The target is a YpoC-like domain-containing protein from Salirhabdus, possibly a single domain of it.

Target sequence: MFKEVKAYIDDWKSHESELAECFRNKQLQYSEKEMIRQIKQFKTALYFCNEINPKENLKPSDVSEMEYRPVNILERLSFMEERPNHYHSFIQLRECFHELEKIYARAKVMKQRKGI

Starting minibinder sequence: SLKEFIKLLFKLVKKPNKSESFYSSVLFGIYLSVKSAKKNGILGENKKEFKEILKDGYENLKKHHPDYKELIELFEEYYKELD

Computed backbone of the complex, before any changes:
């Protein structure tokens, strides 16, 4: 589970620029579809980063079990899920993946120091 | 307190030479504060300050970061939604 987080971050990075361009060019059908897909992938990656089996909906109780999470993640995900085709949701998701990448890198170093 | 956070927001939206991520985070902080004020029945008495913060934000961005067009439009959008 933990090692799979990198693959989700890499998939986001491979689509980020195209998605940004779609928002700038008002290509809303593609941007909405890709945003919905990437939000689902982010949630899965967040669970995997914390070694928790993915659930369909992220609940407050799930977040309480997570050692590794972005700040205000429930509020940010609620915003994005309500408005997947909004530019502010794209910026929030980009920041969430960037924060997750930093969290993943730190957790990986800590596991290496412990010999895990 | 909300009053202390409003003071902080006024400072943050006026800072020049920050990343798009910095201003987006400030805008989201404004969004959450407005949502909380609505839920707690205190938006009316704080609405003027929130509008002023948003206006200061898009004026600062137009002056120092005119290339952040979409973000400027977001600040203006949120300003209009408070009318």
């Amino acid at each position: 589970m933990f090692k799979e987080v990198k693959a989700y971050i890499d998939d986001w990075k491979s689509h980020e620029s195209e998605l940004a361009e779609c928002f700038r060019n008002k290509q809303l059908q593609y941007s909405e579809k890709e945003m919905i897909r990437q939000i689902k992938q982010f949630k899965t990656a967040l669970y995997f980063c914390n070694e928790i089996n993915p659930k369909e909906n992220l609940k407050p109780s799930d977040v309480s079990e997570m050692e590794y999470r972005p700040v205000n993640i429930l509020e940010r995900l609620s915003f994005m899920e309500e408005r997947p085709n909004h530019y502010h949701s794209f910026i929030q998701l980009r920041e969430c993946f960037h924060e997750l990448e930093k969290i993943y890198a730190r957790a990986k170093v800590m596991k290496q120091r412990k010999g895990i | 307190s909300l009053k202390e956070f409003i003071k902080l927001l006024f400072k943050l939206v006026k800072k020049p030479n920050k990343s798009e991520s910095f201003y987006s985070s400030v805008l989201f902080g404004i969004y959450l504060s407005v949502k909380s004020a609505k839920k707690n029945g205190i938006l009316g008495e704080n609405k003027k300050e929130f509008k002023e913060i948003l206006k200061d934000g898009y004026e600062n961005l137009k002056k120092h970061h005119p290339d952040y067009k979409e973000l400027i439009e977001l600040f203006e959008e949120y300003y209009k939604e408070l009318d």

Every structure and binding outcome described here comes from computation, not from experiment.

## Mutant 1: L27S

In the L27S variant, the predicted interaction with the target is greatly weakened. L27, on the binder's helix 2, rests against the target's H88, whereas the serine mutant cannot be placed reliably on the target. A small polar side chain probably leaves too little nonpolar surface to cover the histidine ring.

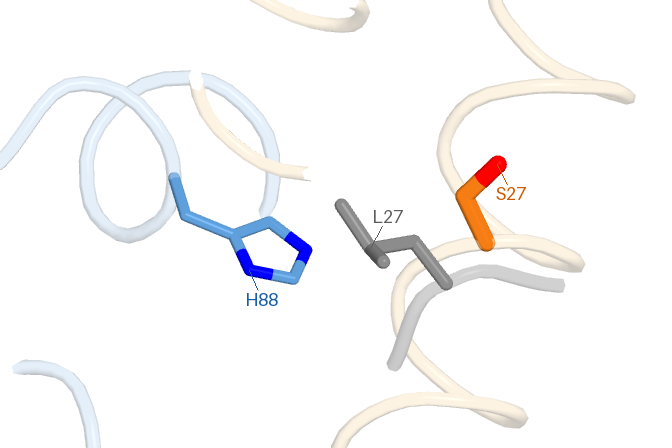
L27S laid onto the earlier design's pose near target H88, with the old side chain gray, the new one orange and target residues blue. In every panel, a dashed line is a polar contact in that particular model; the discussion ignores those that don't recur across predictions.

## Mutant 2: E70L

Swapping in E70L is expected to make the design a stronger binder. On helix 4, glutamate touches the target's Y87; leucine keeps that contact and also reaches the target's R24. A nonpolar side chain plausibly fits better against the tyrosine ring and the arginine's hydrocarbon stem. This mutant becomes the template, the design on which further substitutions are made.

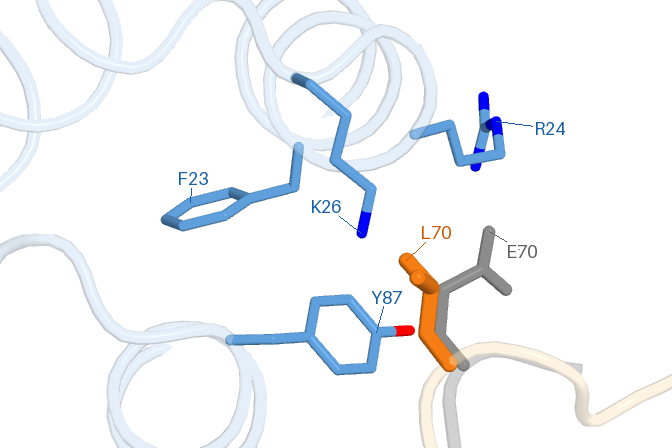
E70L beside target F23, R24, K26 and Y87.

## Mutant 3: L70W and E77Q

Following L70W and E77Q, predicted affinity falls sharply relative to the template. Both lie on helix 4, where L70 meets the target's R24 and Y87, and E77 hydrogen-bonds to its H86. The mutant has no dependable binding geometry. Tryptophan may be too bulky, or neutral glutamine a poorer partner for histidine, but the two effects cannot be separated.

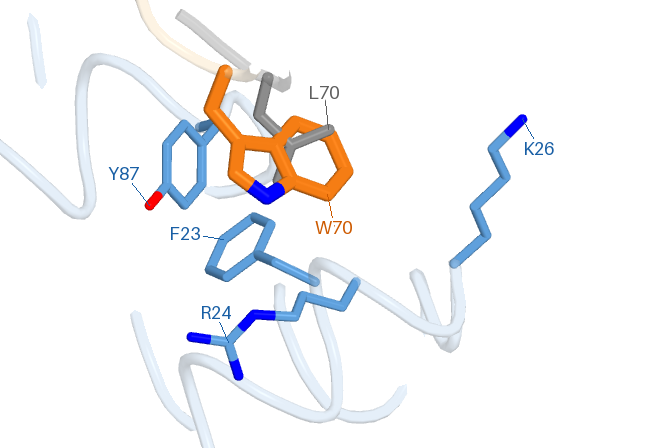
L70W beside target F23, R24, K26 and Y87.

## Mutant 4: Y78S

Modelled next is Y78S, which appears to impair binding severely. Y78, on helix 4, both lies against the target's H88 and hydrogen-bonds to it, while serine makes no lasting contact. The binder's L74 picks up target H86, but its Y31 loses a hydrogen bond to target R83. Serine retains a hydroxyl yet presumably lacks the reach and ring surface needed here.

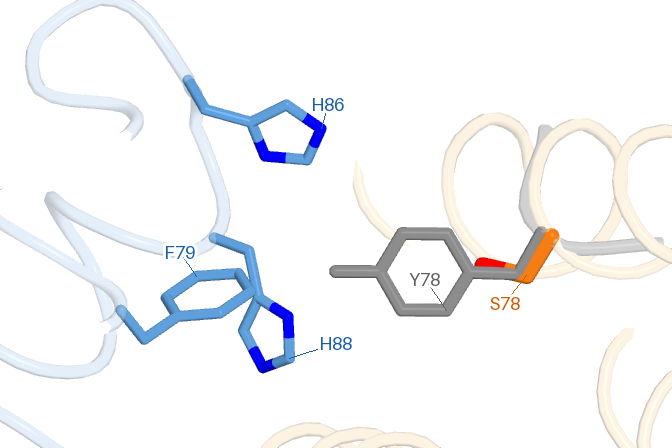
Y78S beside target F79, H86 and H88.

## Mutant 5: L27H and Y31M

Carrying L27H and Y31M, the design is predicted to be a much weaker binder than the template. On helix 2, L27 covers the target's H88, while Y31 touches its F79 and R83 and hydrogen-bonds to the latter. No convincing complex emerges for the mutant. Histidine adds polarity to a nonpolar contact and methionine removes a ring and hydroxyl, so either could be responsible.

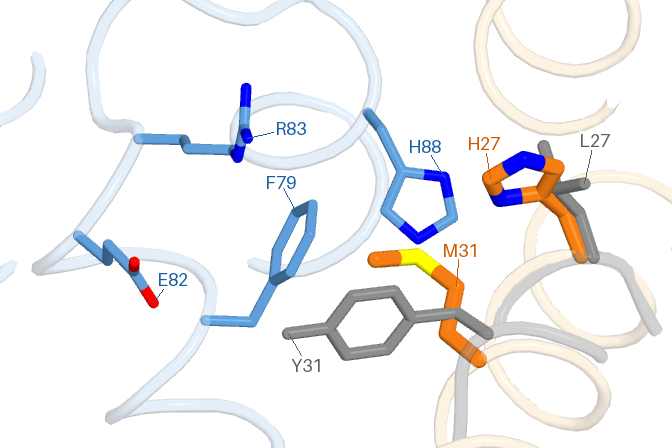
L27H and Y31M beside target F79, E82, R83 and H88.

## Mutant 6: Y31I and E73Q

With Y31I and E73Q, the computed interaction is far weaker, and the binder's placement becomes uncertain. Isoleucine cannot reproduce Y31's aromatic contact with target F79 or its hydrogen bond to target R83. Glutamine removes the charge behind the salt bridge from E73, on helix 4, to target K26. Both losses are plausible causes, though neither is tested alone.

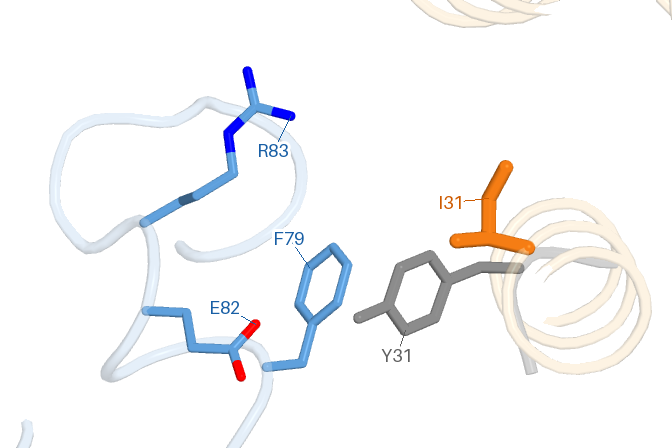
Y31I beside target F79, E82 and R83.

## Mutant 7: E20W

Introducing E20W is expected to leave a far weaker binder. E20, on helix 2, hydrogen-bonds to the target's Y87 and forms a salt bridge with its R94. Tryptophan is large and uncharged, and the mutant finds no reliable position on the target. This patch seems to favor a carboxylate over added hydrophobic bulk.

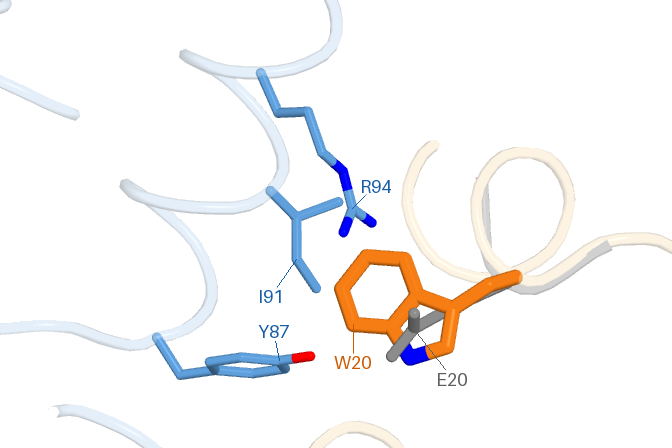
E20W laid onto the earlier design's pose near target Y87, I91 and R94.

## Mutant 8: S24N

After S24N, predicted affinity drops steeply. S24, on helix 2, touches the target's I91 and bonds to its H88 through both backbone and side chain. Asparagine still meets those residues and adds a hydrogen bond to target E95, but the backbone bond disappears. So do the links from binder E20, S21 and Y31 to target Y87, E95 and R83, respectively. The larger side chain may gain its new bond by disturbing the surrounding fit.

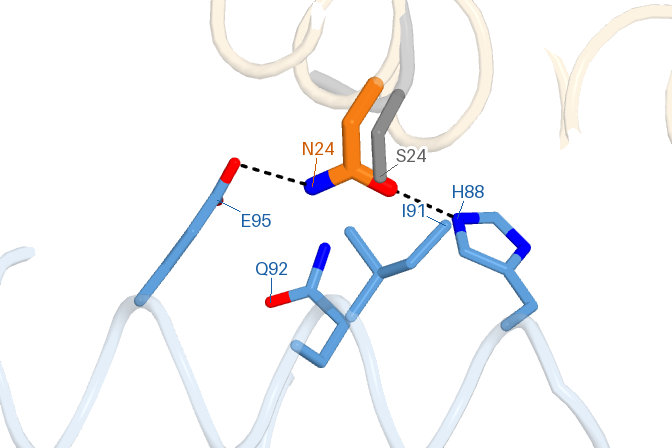
S24N beside target H88, I91, Q92 and E95.

## Mutant 9: L27K and E77V

The pair L27K and E77V appears, in the model, to damage binding badly, leaving no trustworthy complex. Lysine brings a charge to where L27 covers target H88, and valine cannot make E77's hydrogen bond to target H86. The result fits a nonpolar preference at binder position 27, although E77V may share the responsibility.

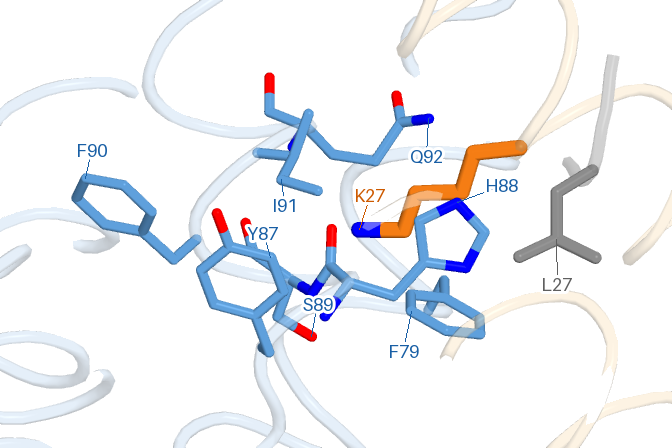
L27K laid onto the earlier design's pose near target F79, Y87, H88, I91 and Q92.

## Mutant 10: L74V

Carrying L74V, the design is predicted to be a stronger binder than the template. On helix 4, leucine contacts the target's Y87 and H88, and valine meets its H86 as well. The binder's L70 now also touches target F23, and its E77 settles against target H86. The shorter side chain may let the helix sit more snugly. L74V joins E70L in the template.

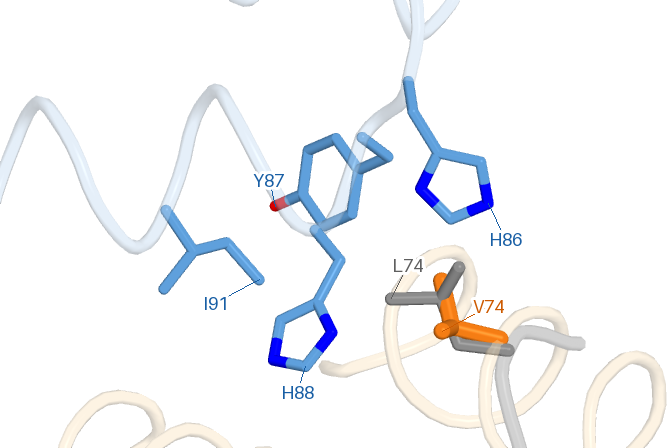
L74V beside target H86, Y87, H88 and I91.

## Mutant 11: S24N and E77A

In the variant with S24N and E77A, the predicted interaction is greatly weakened. Asparagine hydrogen-bonds to target H88 but lacks the backbone bond to it and the bond to target Q92 that serine makes in this template. Alanine gives up target H86 entirely. Binder E20, F28 and L70 also lose their links to target Y87, Q92 and F23, respectively. Since S24N is costly alone on the earlier template, the share due to E77A is unclear.

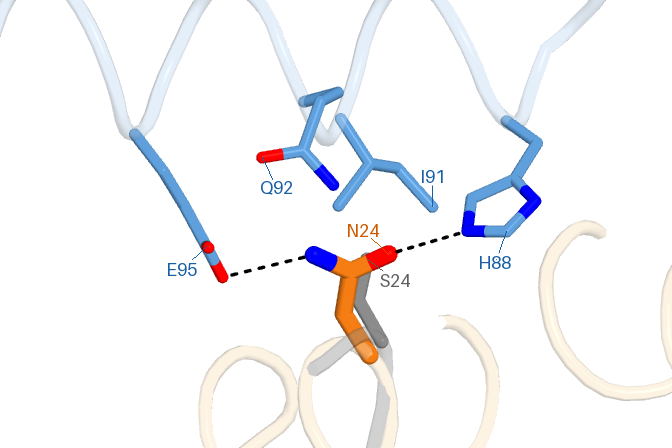
S24N beside target H88, I91, Q92 and E95.

## Mutant 12: S24V

Swapping in S24V is predicted to give a weaker binder. Valine keeps the contact with target I91 but loses serine's hydrogen bonds to target H88 and Q92, and binder Y78 slips away from target H86. A branched side chain without a hydroxyl seems ill suited to this close, partly polar site.

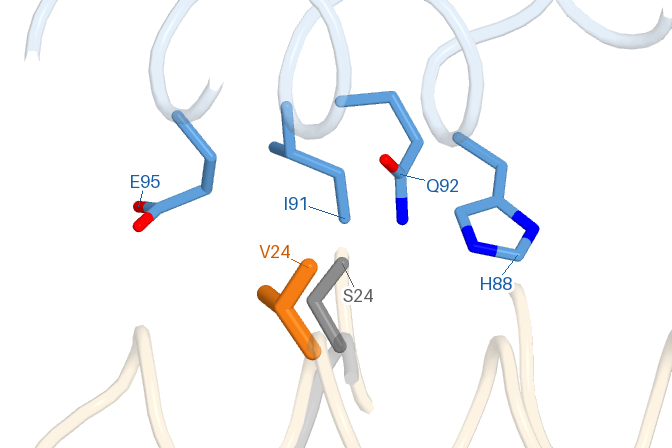
S24V beside target H88, I91, Q92 and E95.

## Mutant 13: K18E

Following K18E, computed affinity is roughly maintained. Neither lysine nor glutamate at this binder loop position makes a persistent contact with the target, which likely explains why reversing the charge matters so little. The template keeps K18.

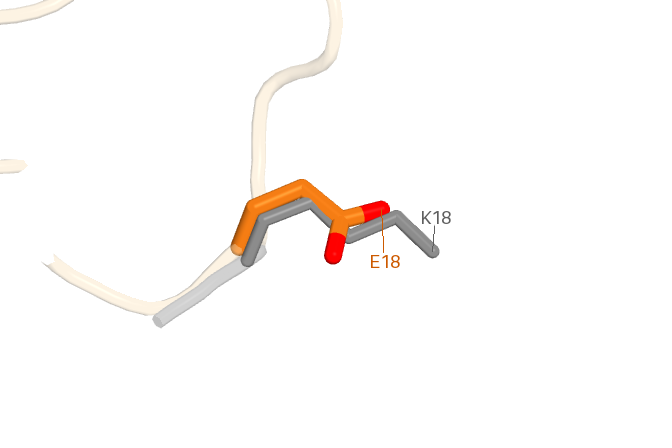
K18E, with no target residue close enough to be drawn.

## Mutant 14: S24D

Here the model carries S24D, which appears to impair binding heavily. Aspartate hydrogen-bonds to target H88 and Q92 and touches target I91, yet the backbone bond to H88 is gone, and binder F28 loses contact with target E75. Asparagine, valine and aspartate are all larger than serine and all forfeit that backbone bond, suggesting that close approach matters more than extra polar groups.

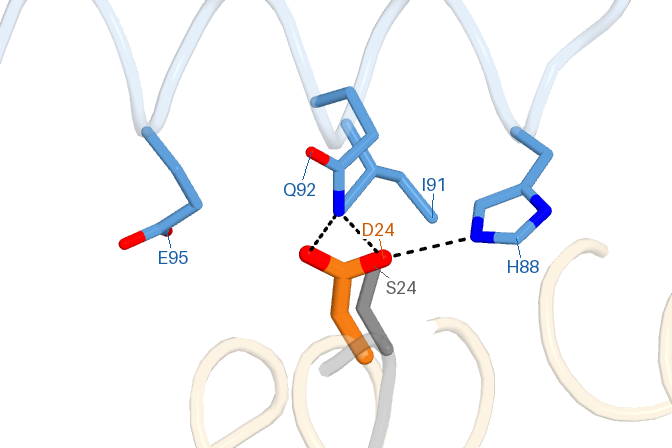
S24D beside target H88, I91, Q92 and E95.

## Mutant 15: K35R

With K35R, the design is expected to bind about as well as the template. The substitution preserves a positive charge on helix 2, and neither side chain engages the target consistently. It is not carried forward.

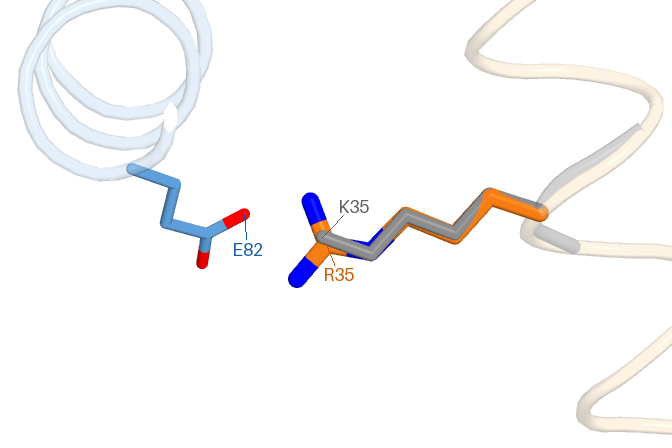
K35R near target E82.

## Mutant 16: L70R and E77D

In the variant combining L70R and E77D, the modelled interaction is much weaker. Arginine keeps target Y87 and hydrogen-bonds to the backbone of target F23, but gives up leucine's nonpolar contacts with F23 and target R24, and lies against the positively charged target K26. Aspartate, shorter than glutamate, no longer holds target H86. Charge repulsion and lost reach may both contribute.

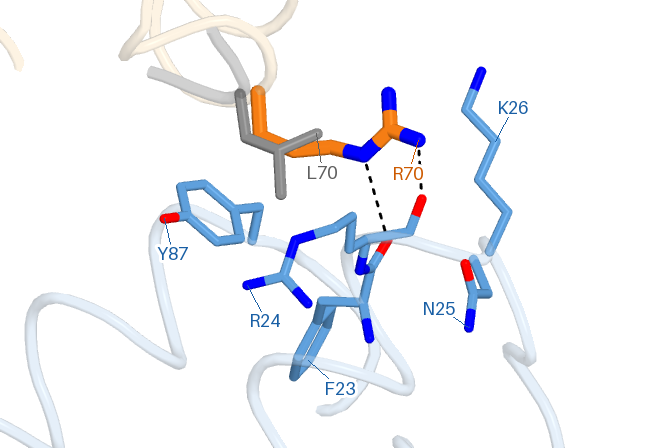
L70R beside target F23, R24, N25, K26 and Y87.

## Mutant 17: F10K and L32M

Swapping in F10K and L32M is expected to yield a stronger binder. Position 10, on helix 1, has no stable target contact with either side chain. On helix 2, L32 only grazes the target's E75, whereas the longer, flexible methionine lies against it. That is the visible gain, but an indirect contribution from F10K cannot be excluded. Both enter the template.

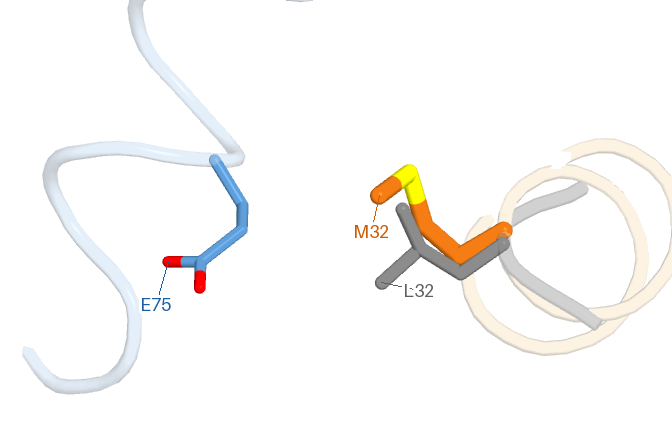
L32M beside target E75.

## What the target wants from a binder

The best design combines F10K, L32M, E70L and L74V. It is predicted to bind far better than the starting design, with a confidently modelled interface.

Final sequence: SLKEFIKLLKKLVKKPNKSESFYSSVLFGIYMSVKSAKKNGILGENKKEFKEILKDGYENLKKHHPDYKLLIEVFEEYYKELD

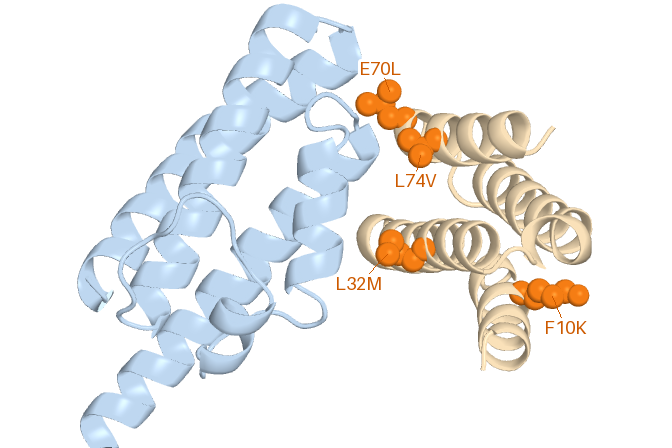
The final complex, with the target pale blue, the binder pale orange and side chains that differ from the start as orange spheres.

The predictions favor binder helices 2 and 4 closing around the target's H86, Y87 and H88. Target H88 is best served by a small serine at binder position 24, a nonpolar leucine at 27 and a tyrosine at 78 that offers both ring and hydroxyl. On helix 4, leucine at 70 suits target F23, R24 and Y87, while compact valine at 74 fits against target H86 through H88. On helix 2, aromatic F28 and Y31 cover target F79, and M32 meets target E75, though none of these is tested alone.

Around this core, the models favor acidic side chains facing the target's positive charges. Binder E20 pairs with target R94, E73 with target K26, and E77 and E81 with target R83. E77 also bonds to target H86, and binder S21 to target E95. Of these polar positions, only E20 is probed by a single substitution.

The predictions argue against enlarging S24, putting a polar residue at 27, shrinking Y78 or trading E20's charge for bulk. Tryptophan or arginine at 70 and replacements of Y31, E73 or E77 also fare poorly, but only in pairs, so those warnings are less certain. The substitutions at 18 and 35, which make no lasting target contact, leave predicted binding essentially unchanged.